# Reading an antibody interface on ribosomal protein L7A

A glutamate on one strand of our target sits where both antibody chains meet the protein, with a leucine from one and an aspartate from the other close by. The target is the large subunit ribosomal protein L7A from Bacillota, or possibly one domain of it, and the binder is an antibody Fv.

Target sequence: MFNELKNHKVIGVKQTIKTLKGLCGDEEIIVYVADDAENSVLSSLLKVTEELNIEVQRVATMKELGELCGIDVGAAAALLFKQ

Starting binder: VH: EVQLQQSGAELVKPGASVKLSCTASGFSISNLYLHWVKQRPEQGLEWIGRINLKRGSTKYDPKFQGKATITADTSSNTAYLQLSSLTSEDTAVYYCARLLNKNYWGQGTTLTVSS VL: DIVLTQSQKFMSTSVGDRVSVTCKASQNVLHALAWYQQKPGQSPKALIYSASYRYSGVPDRFTGSGSGTDFTLTISNVQSEDLAEYFCQQDLSRVTTFGGGTKLEIK

The two are predicted to dock like this:
Amino acid sequence: MFNELKNHKVIGVKQTIKTLKGLCGDEEIIVYVADDAENSVLSSLLKVTEELNIEVQRVATMKELGELCGIDVGAAAALLFKQ
Amino acid sequence: EVQLQQSGAELVKPGASVKLSCTASGFSISNLYLHWVKQRPEQGLEWIGRINLKRGSTKYDPKFQGKATITADTSSNTAYLQLSSLTSEDTAVYYCARLLNKNYWGQGTTLTVSS
Amino acid sequence: DIVLTQSQKFMSTSVGDRVSVTCKASQNVLHALAWYQQKPGQSPKALIYSASYRYSGVPDRFTGSGSGTDFTLTISNVQSEDLAEYFCQQDLSRVTTFGGGTKLEIK
């Protein structure tokens, strides 16, 4: 569960992209994506992660990713700041 | 073609310093981290640290603070590992690598510290 | 540092068998665990990321499982070319760490 990590997560494709584009330090981050999310939903995020050489980790479903994030709905993507 | 090309083997005396190199080619250089990993016989893999090739910022395992210095030349996409005050404990193969999802390893550089 | 313990330093098996290599983390690493293979005289090669996802080109006889603190790499239908040392690695923290390794011998 991401909930055990101190308050350093961002949930959702648009918020993850915004966070990635706003990074100005040397933050180390992991981007999580759900394998069952539609390509049209993820395409902009995956392009940004490739351009920025960002670690991408996968979970099987949006339901699982939502559960990891501690929310009652599915998530297609999330960003985690490494501790 | 993606490559991490490391400098050649080194034979050095205790107390000296050495500087190893690793040149990246065929990668996007935006936010590119290169990692240094030490492997002694029977000791496994030890992460030394990493550098952002473009920004020059570093992070080290505390065990290597004072022993290792990682630098970079952004114009040549080259990272360097400098090891100081060499002892027999520094005899190892040193790898540079890009880790995790985009995982590539250099060929390794053998360092031998011997009287 | 997060310590990764591979309790078996050496394992011996036969072609066609199934073998499991274990890795235990000193604290919860979620799914941020990778597996590497290092054949004699070669650089490490990545097999698994995110605990259970294979890198491209890795045979499907290599299977990763687990989450949190307990992880397993299972090699089914072991082949002679699987003679190697296997390492786990965590990437949850900024200081990444490796397990001590498990040397797999093929009889």
């Amino acid at each position: 569960m991401f909930n055990e990590l101190k308050n350093h997560k961002v949930i959702g494709v648009k918020q993850t992209i915004k966070t990635l584009k706003g990074l100005c330090g040397d933050e180390e981050i992991i981007v999580y994506v759900a394998d069952d999310a539609e390509n049209s939903v993820l395409s902009s995020l995956l392009k940004v992660t490739e351009e920025l050489n960002i670690e991408v980790q996968r979970v099987a479903t949006m339901k699982e990713l939502g559960e990891l994030c501690g929310i009652d709905v599915g998530a297609a993507a999330a960003l985690l700041f490494k501790q | 073609e993606v490559q991490l090309q490391q400098s050649g083997a080194e034979l050095v005396k205790p107390g000296a310093s050495v500087k190893l190199s690793c040149t990246a080619s065929g990668f996007s250089i935006s936010n590119l981290y290169l990692h240094w990993v030490k492997q002694r016989p029977e000791q496994g893999l030890e992460w030394i640290g990493r550098i952002n090739l473009k920004r020059g910022s570093t992070k080290y395992d505390p065990k290597f603070q004072g022993k290792a210095t990682i630098t970079a030349d952004t114009s040549s996409n080259t990272a360097y590992l400098q090891l100081s005050s060499l002892t027999s404990e520094d005899t190892a193969v040193y790898y540079c690598a890009r880790l995790l999802n985009k995982n590539y390893w250099g060929q390794g550089t053998t360092l031998t510290v011997s009287s | 540092d997060i310590v990764l313990t591979q309790s078996q330093k050496f394992m011996s098996t036969s072609v066609g068998d199934r073998v499991s290599v274990t890795c235990k983390a000193s604290q919860n690493v979620l799914h941020a665990l990778a597996w590497y293979q290092q054949k004699p005289g070669q650089s490490p090669k990545a097999l698994i990321y995110s605990a259970s996802y294979r890198y491209s080109g890795v045979p499907d006889r290599f299977t990763g499982s687990g989450s949190g603190t307990d992880f397993t790499l299972t090699i089914s239908n072991v082949q002679s070319e699987d003679l190697a040392e296997y390492f786990c690695q965590q990437d949850l923290s900024r200081v990444t760490t490796f397990g001590g390794g498990t040397k797999l011998e093929i009889k």

That glutamate is E55. Binder residues always carry VH or VL, and residues without a chain label belong to the target. Numbering runs sequentially along each chain and follows no antibody scheme.

Every structure and effect here is a model's prediction, untested at the bench. Each design is made from, and compared with, the best so far, which we call the current lead.

## 1. VH position 102, in CDR-H3

Q: After VH K102->F, how does the binder compare with the current lead?

A: It is predicted to bind comparably. The lysine forms a salt bridge with E50, whereas phenylalanine only brushes N53. The bridge seems dispensable, perhaps because water competes well for exposed charges. The lead is unchanged.

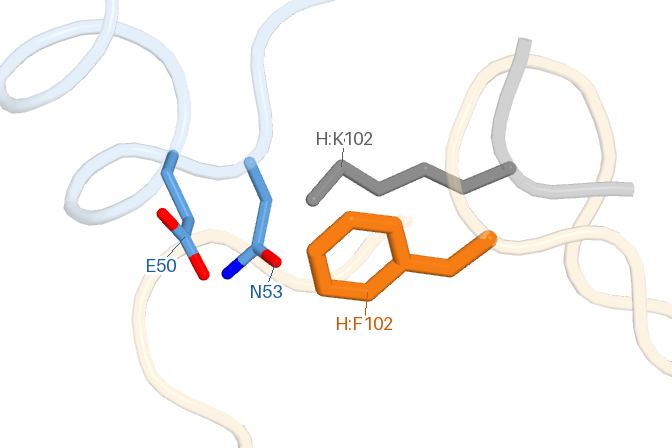
VH K102->F near E50 and N53, with the old side chain in gray, the new one in orange and target residues in blue. Here and below, any dashes link polar atoms that lie close in one sampled model; the text counts only contacts that most of the models share.

## 2. VH position 33, in CDR-H1

Q: Can we make VH Y33->R without losing binding?

A: Yes, binding is predicted to improve. Tyrosine only grazes D26 and E27, while arginine hydrogen-bonds to their backbone. A long, positively charged donor plausibly suits this acidic loop, which continues into E28. This design becomes the current lead.

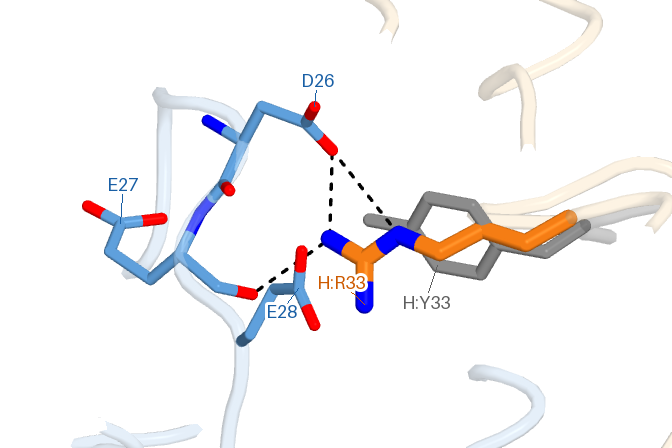
VH Y33->R beside D26, E27 and E28.

## 3. VL position 93, in CDR-L3

Q: What should we expect from VL S93->Y?

A: Predicted binding is comparable to the lead's. Serine makes faint contact with K82. The larger tyrosine rests against L5 and Q83, and VH S30 gains a hydrogen bond to the E51 backbone. These additions bring no clear benefit, so serine stays.

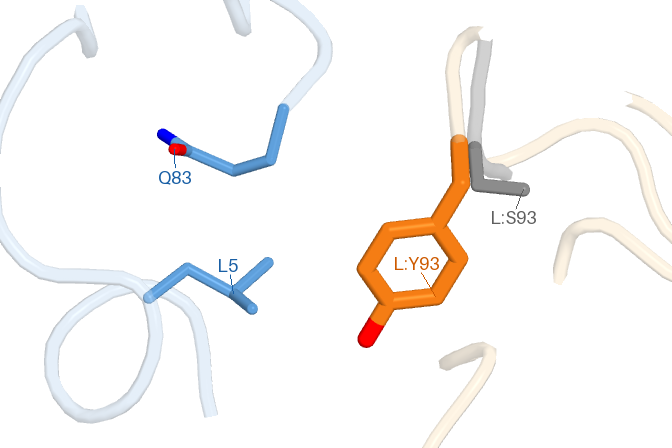
VL S93->Y with L5 and Q83.

## 4. VL position 49, in the framework

Q: Is the VL Y49->R variant a worse binder than the current lead?

A: Yes, the prediction is worse. Tyrosine lies against R58 and hydrogen-bonds to it. Arginine reaches the V56 backbone instead, but brings its positive charge close to R58, and VH N101 loses its own bond to that backbone. Repulsion and this displaced bond may both contribute. We keep tyrosine.

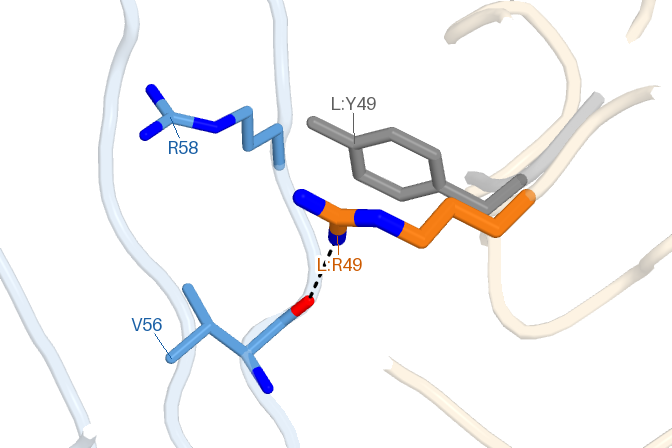
VL Y49->R with V56 and R58.

## 5. VL position 92, in CDR-L3

Q: What does VL L92->Q do to binding?

A: It strengthens binding in the model. Leucine sits loosely near I30, Y32, L80 and K82, whereas glutamine makes a hydrogen bond to Y32. Nearby, VL L30 settles against Y32, VL A32 meets Q57, and VL R94 pairs backbone to backbone with Q83, although VL Y49 loses its bond to R58.

A directional bond may seat the VL loops better than a poorly fitted hydrophobic group does. This is the new lead.

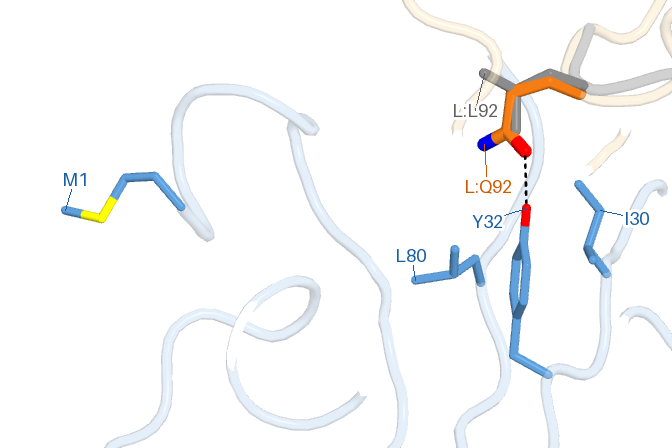
VL L92->Q among M1, I30, Y32 and L80.

## 6. VL position 31, in CDR-L1

Q: If the current lead acquires VL H31->F, which way does binding move?

A: Probably nowhere, according to the prediction. Histidine touches V59 and hydrogen-bonds to E64. Phenylalanine gives up that bond but lies across V59, E64 and L68. VL L30 also reaches L5, while VL D91 slips away from E55. Broader nonpolar contact may roughly repay the lost bond, and the lead stands.

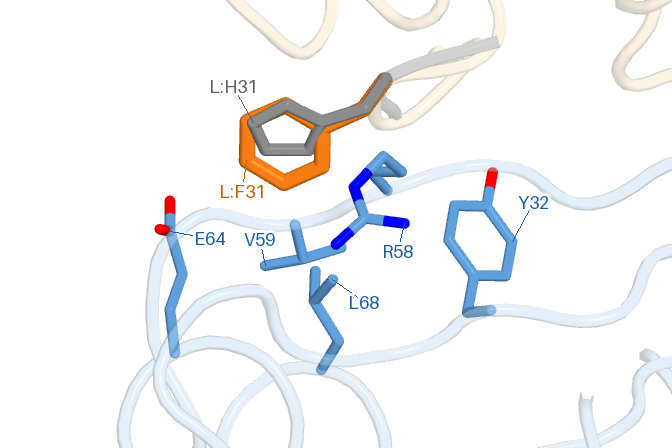
VL H31->F with Y32, V59, E64 and L68.

## 7. VL position 91, in CDR-L3

Q: Following VL D91->T, how does the binder compare with the lead?

A: It is predicted to bind worse. Aspartate sits close to the like-charged E55, but also forms a salt bridge with K82. Threonine removes both charge interactions, hydrogen-bonds to E55 and Q57, and preserves the bond from its own backbone to K82.

Across the interface, VH S30, VH N31 and VH R33 lose bonds to N53, L52 and G25 respectively, while VH R55 gains one to G25 and VH S57 moves against D26. These mixed changes do not settle the cause, though threonine's branched side chain may fit awkwardly. The mutation is dropped.

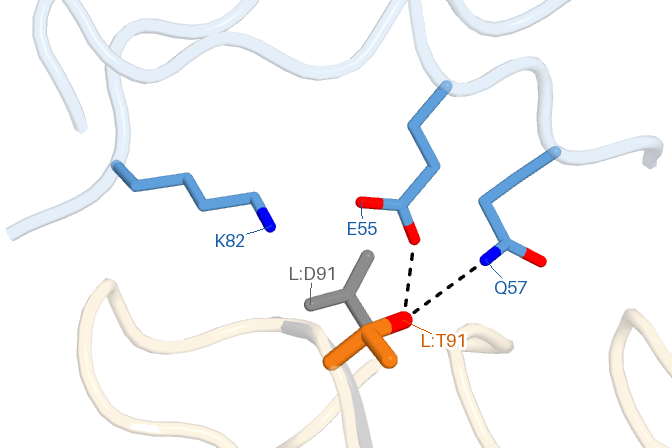
VL D91->T with E55, Q57 and K82.

## 8. VL position 91, in CDR-L3

Q: Can we make VL D91->P without losing binding?

A: No, predicted binding drops sharply. The model cannot place this binder on the target reliably, so we have no new contacts to read. Proline has no polar side chain to offer E55 or K82, and its ring restricts the backbone, which may distort the loop. The lead remains as it is.

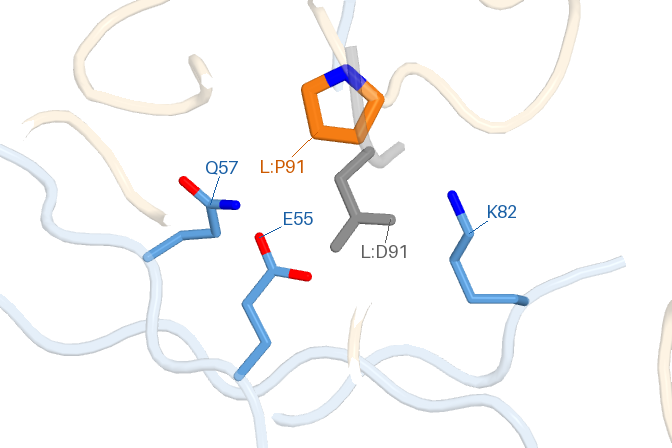
VL D91->P with E55, Q57 and K82.

## 9. VL position 50, in CDR-L2

Q: What outcome do we expect from VL S50->T?

A: Binding is predicted to be greatly impaired. Serine hydrogen-bonds to Q57 and to the R58 backbone. Threonine keeps the Q57 bond and presses against both residues, but loses the backbone bond. VH N101 also loses its bond to V56, and VL D91 its close contact with E55.

The only chemical addition is a methyl group, which suggests there is very little room against this strand. Serine stays.

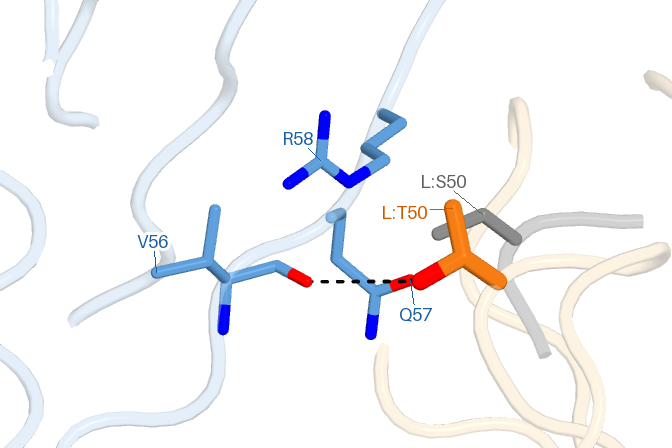
VL S50->T along V56, Q57 and R58.

## 10. VL position 92, in CDR-L3

Q: Is the VL Q92->R variant a worse binder than the current lead?

A: Yes, it is modelled as worse. Arginine lies against Q83 and abandons glutamine's bond to Y32. VL L30 shifts from Y32 to L68, VL A32 leaves Q57, and the VL D91 backbone releases K82. Both leucine and arginine lack the Y32 bond, which supports the idea that it organizes this region. We keep glutamine.

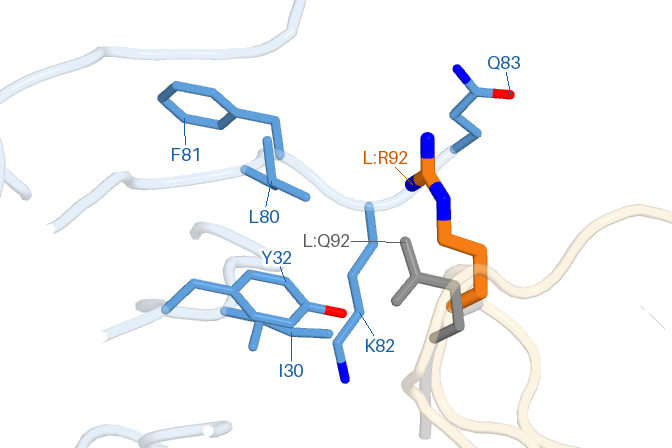
VL Q92->R near Y32, L80, K82 and Q83.

## 11. VL position 30, in CDR-L1

Q: What does VL L30->F do to binding?

A: Nothing notable, as predicted binding holds steady. Leucine rests on Y32, while phenylalanine contacts M1, F2 and L68 instead. One hydrophobic contact surface appears to substitute for another, and the lead keeps its leucine.

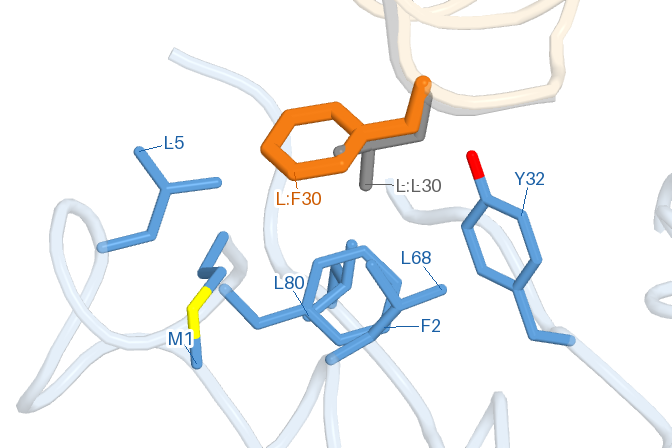
VL L30->F among M1, F2, Y32 and L68.

## 12. VL position 94, in CDR-L3

Q: Suppose the lead acquires VL R94->K. Which way does binding go?

A: The prediction stays about flat. Lysine keeps arginine's contacts with E28, K82 and Q83, including the backbone pairing with Q83, but loses the side-chain bond to the K82 backbone. Either long, basic residue seems adequate here. Arginine is retained.

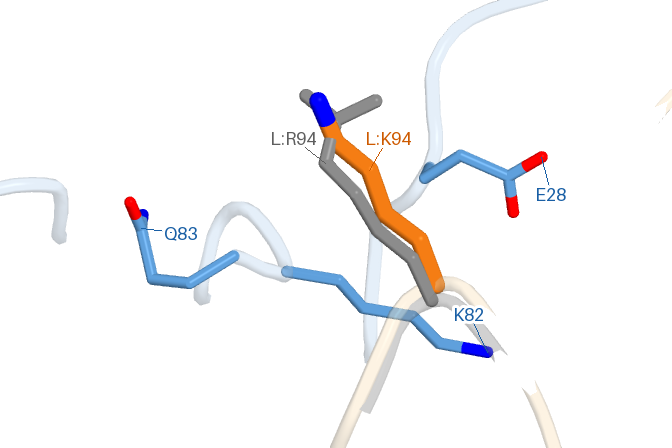
VL R94->K with E28, K82 and Q83.

## 13. VH positions 30 and 57, in CDR-H1 and CDR-H2

Q: With VH S30->T and VH S57->A together, how does the binder compare with the lead?

A: It is expected to bind comparably. VH T30 preserves the bond from its backbone to N53 and adds contact with L52. VH A57 touches D26 but cannot hydrogen-bond to it as serine does, and VL D91 eases off E55. Both mutations may be mild, or their effects may cancel. Neither is carried forward.

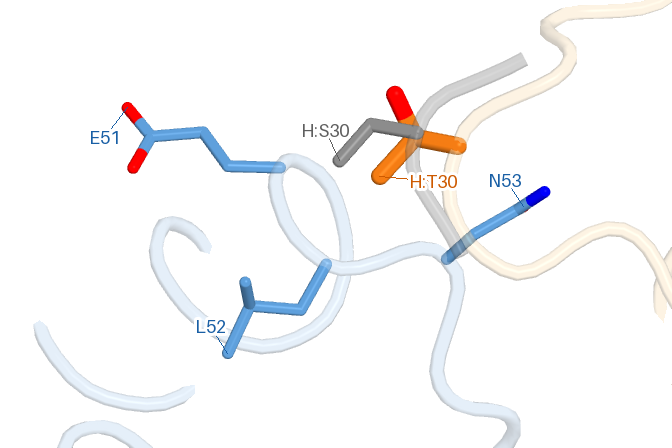
VH S30->T beside E51, L52 and N53.

## 14. VH positions 31 and 52, in CDR-H1 and CDR-H2

Q: Can we combine VH N31->T and VH N52->G without losing binding?

A: No, binding is predicted to fall. VH N31 lies against L52 and bonds to its backbone, whereas threonine bonds to N53. VH N52 bonds to the G25 backbone, whereas glycine makes no lasting contact. VH S30 also loses its bond to N53, and VH R55 and VL D91 loosen from G25 and E55 respectively.

Weaker anchoring to the target's backbone is a plausible cause, but we cannot assign it to either mutation. Both asparagines stay.

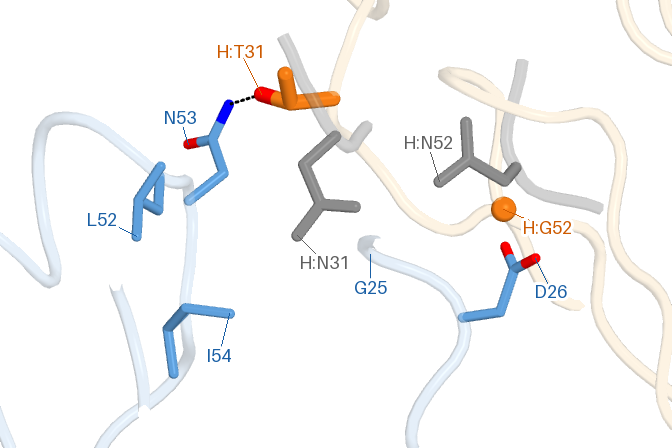
VH N31->T and VH N52->G with G25, D26, L52 and N53.

## 15. VH position 101, in CDR-H3

Q: What should we expect from VH N101->F?

A: Predicted binding is impaired. Asparagine hydrogen-bonds to the V56 backbone, while phenylalanine only skims E55 and V56. A new contact between VL N28 and M1 does not compensate. An exposed strand backbone presumably needs a polar partner, which a phenyl ring cannot supply. The lead is unchanged.

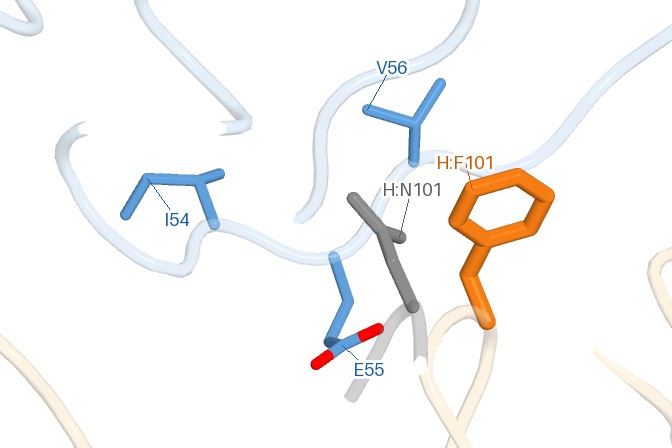
VH N101->F along I54, E55 and V56.

## 16. VL positions 31 and 91, in CDR-L1 and CDR-L3

Q: Is the variant with VL H31->F and VL D91->S a worse binder than the lead?

A: No, it is predicted to be better. VL F31 trades histidine's bond to E64 for contact across Y32, V59, E64 and L68. VL S91 gives up the K82 salt bridge and the like charge beside E55, hydrogen-bonds to E55 and Q57, and keeps its backbone bond to K82. VL L30 reaches L5, and the backbones of VL S50 and VH N31 gain bonds to Q57 and N53 respectively.

The VH bonds lost with threonine in design 7 are lost here too, so they cannot alone explain that result. Since phenylalanine by itself changes little, serine seems to contribute, perhaps by offering a hydroxyl without threonine's bulk. Serine is not tested alone, however, and may need its partner. The pair becomes the new lead.

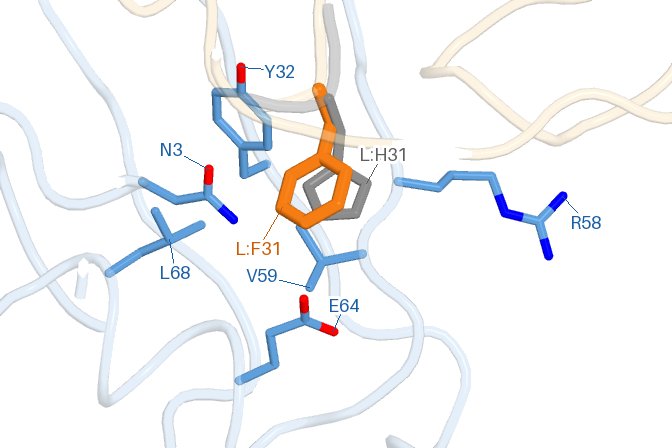
VL H31->F with Y32, V59, E64 and L68.

## 17. VH position 100, in CDR-H3

Q: What does VH L100->Y do to binding?

A: Very little, in the model. Leucine and tyrosine both lie against E55, and VH R55 loses its close contact with G25. The larger ring finds no new partner, so leucine stays.

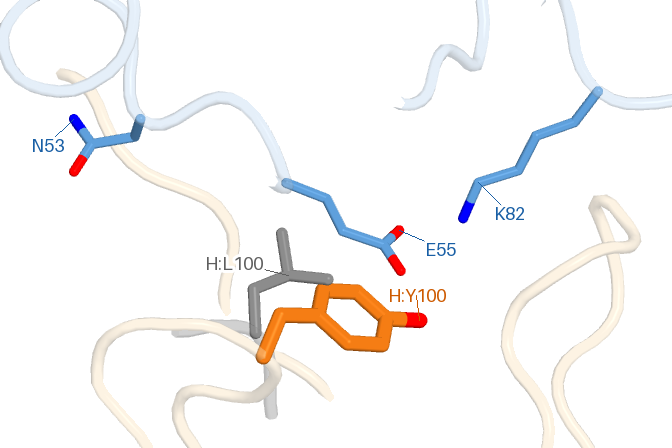
VH L100->Y near N53, E55 and K82.

## The overall best design

Design 16 is the best overall, carrying VH Y33->R, VL L92->Q, VL H31->F and VL D91->S. It is predicted to bind far better than the starting antibody, with a confidently modelled interface.

Final binder: VH: EVQLQQSGAELVKPGASVKLSCTASGFSISNLRLHWVKQRPEQGLEWIGRINLKRGSTKYDPKFQGKATITADTSSNTAYLQLSSLTSEDTAVYYCARLLNKNYWGQGTTLTVSS VL: DIVLTQSQKFMSTSVGDRVSVTCKASQNVLFALAWYQQKPGQSPKALIYSASYRYSGVPDRFTGSGSGTDFTLTISNVQSEDLAEYFCQQSQSRVTTFGGGTKLEIK

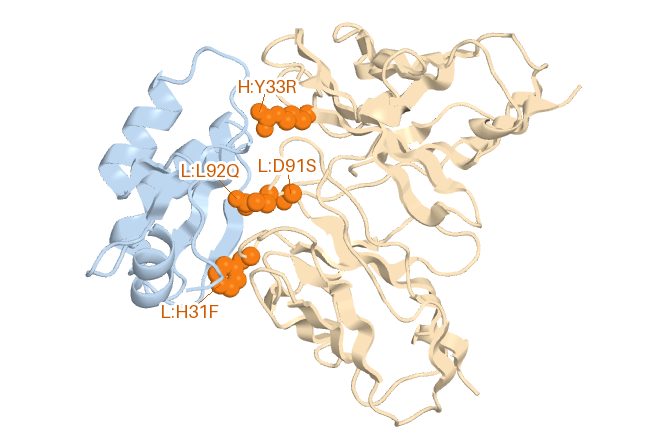
The whole final complex, with the target in pale blue, the binder in pale orange and the side chains that differ from the start as orange spheres.

## What this target wants from a binder

Along the strand from E55 to R58, the predictions favor compact polar side chains: asparagine at VH 101, serine at VL 50 and, when paired with VL F31, serine at VL 91. Tyrosine at VL 49 suits the neighboring R58.

At the acidic loop from D26 to E28, they favor arginine at VH 33. In the final model it bonds to the E27 backbone and forms a salt bridge with E28, alongside VH R50. The asparagines at VH 31 and VH 52 are best kept, though they are only tested together.

Around Y32, they favor glutamine at VL 92 as a hydrogen-bond partner, with hydrophobic residues at VL 30 and VL 31 covering the nearby surface. Extra bulk alone brings no predicted gain at VL 30, VL 93 or VH 100.

The predictions argue against threonine at VL 50 and proline at VL 91 most strongly. They also disfavor threonine alone at VL 91, arginine at VL 49 or VL 92, and phenylalanine in place of the backbone-binding asparagine at VH 101.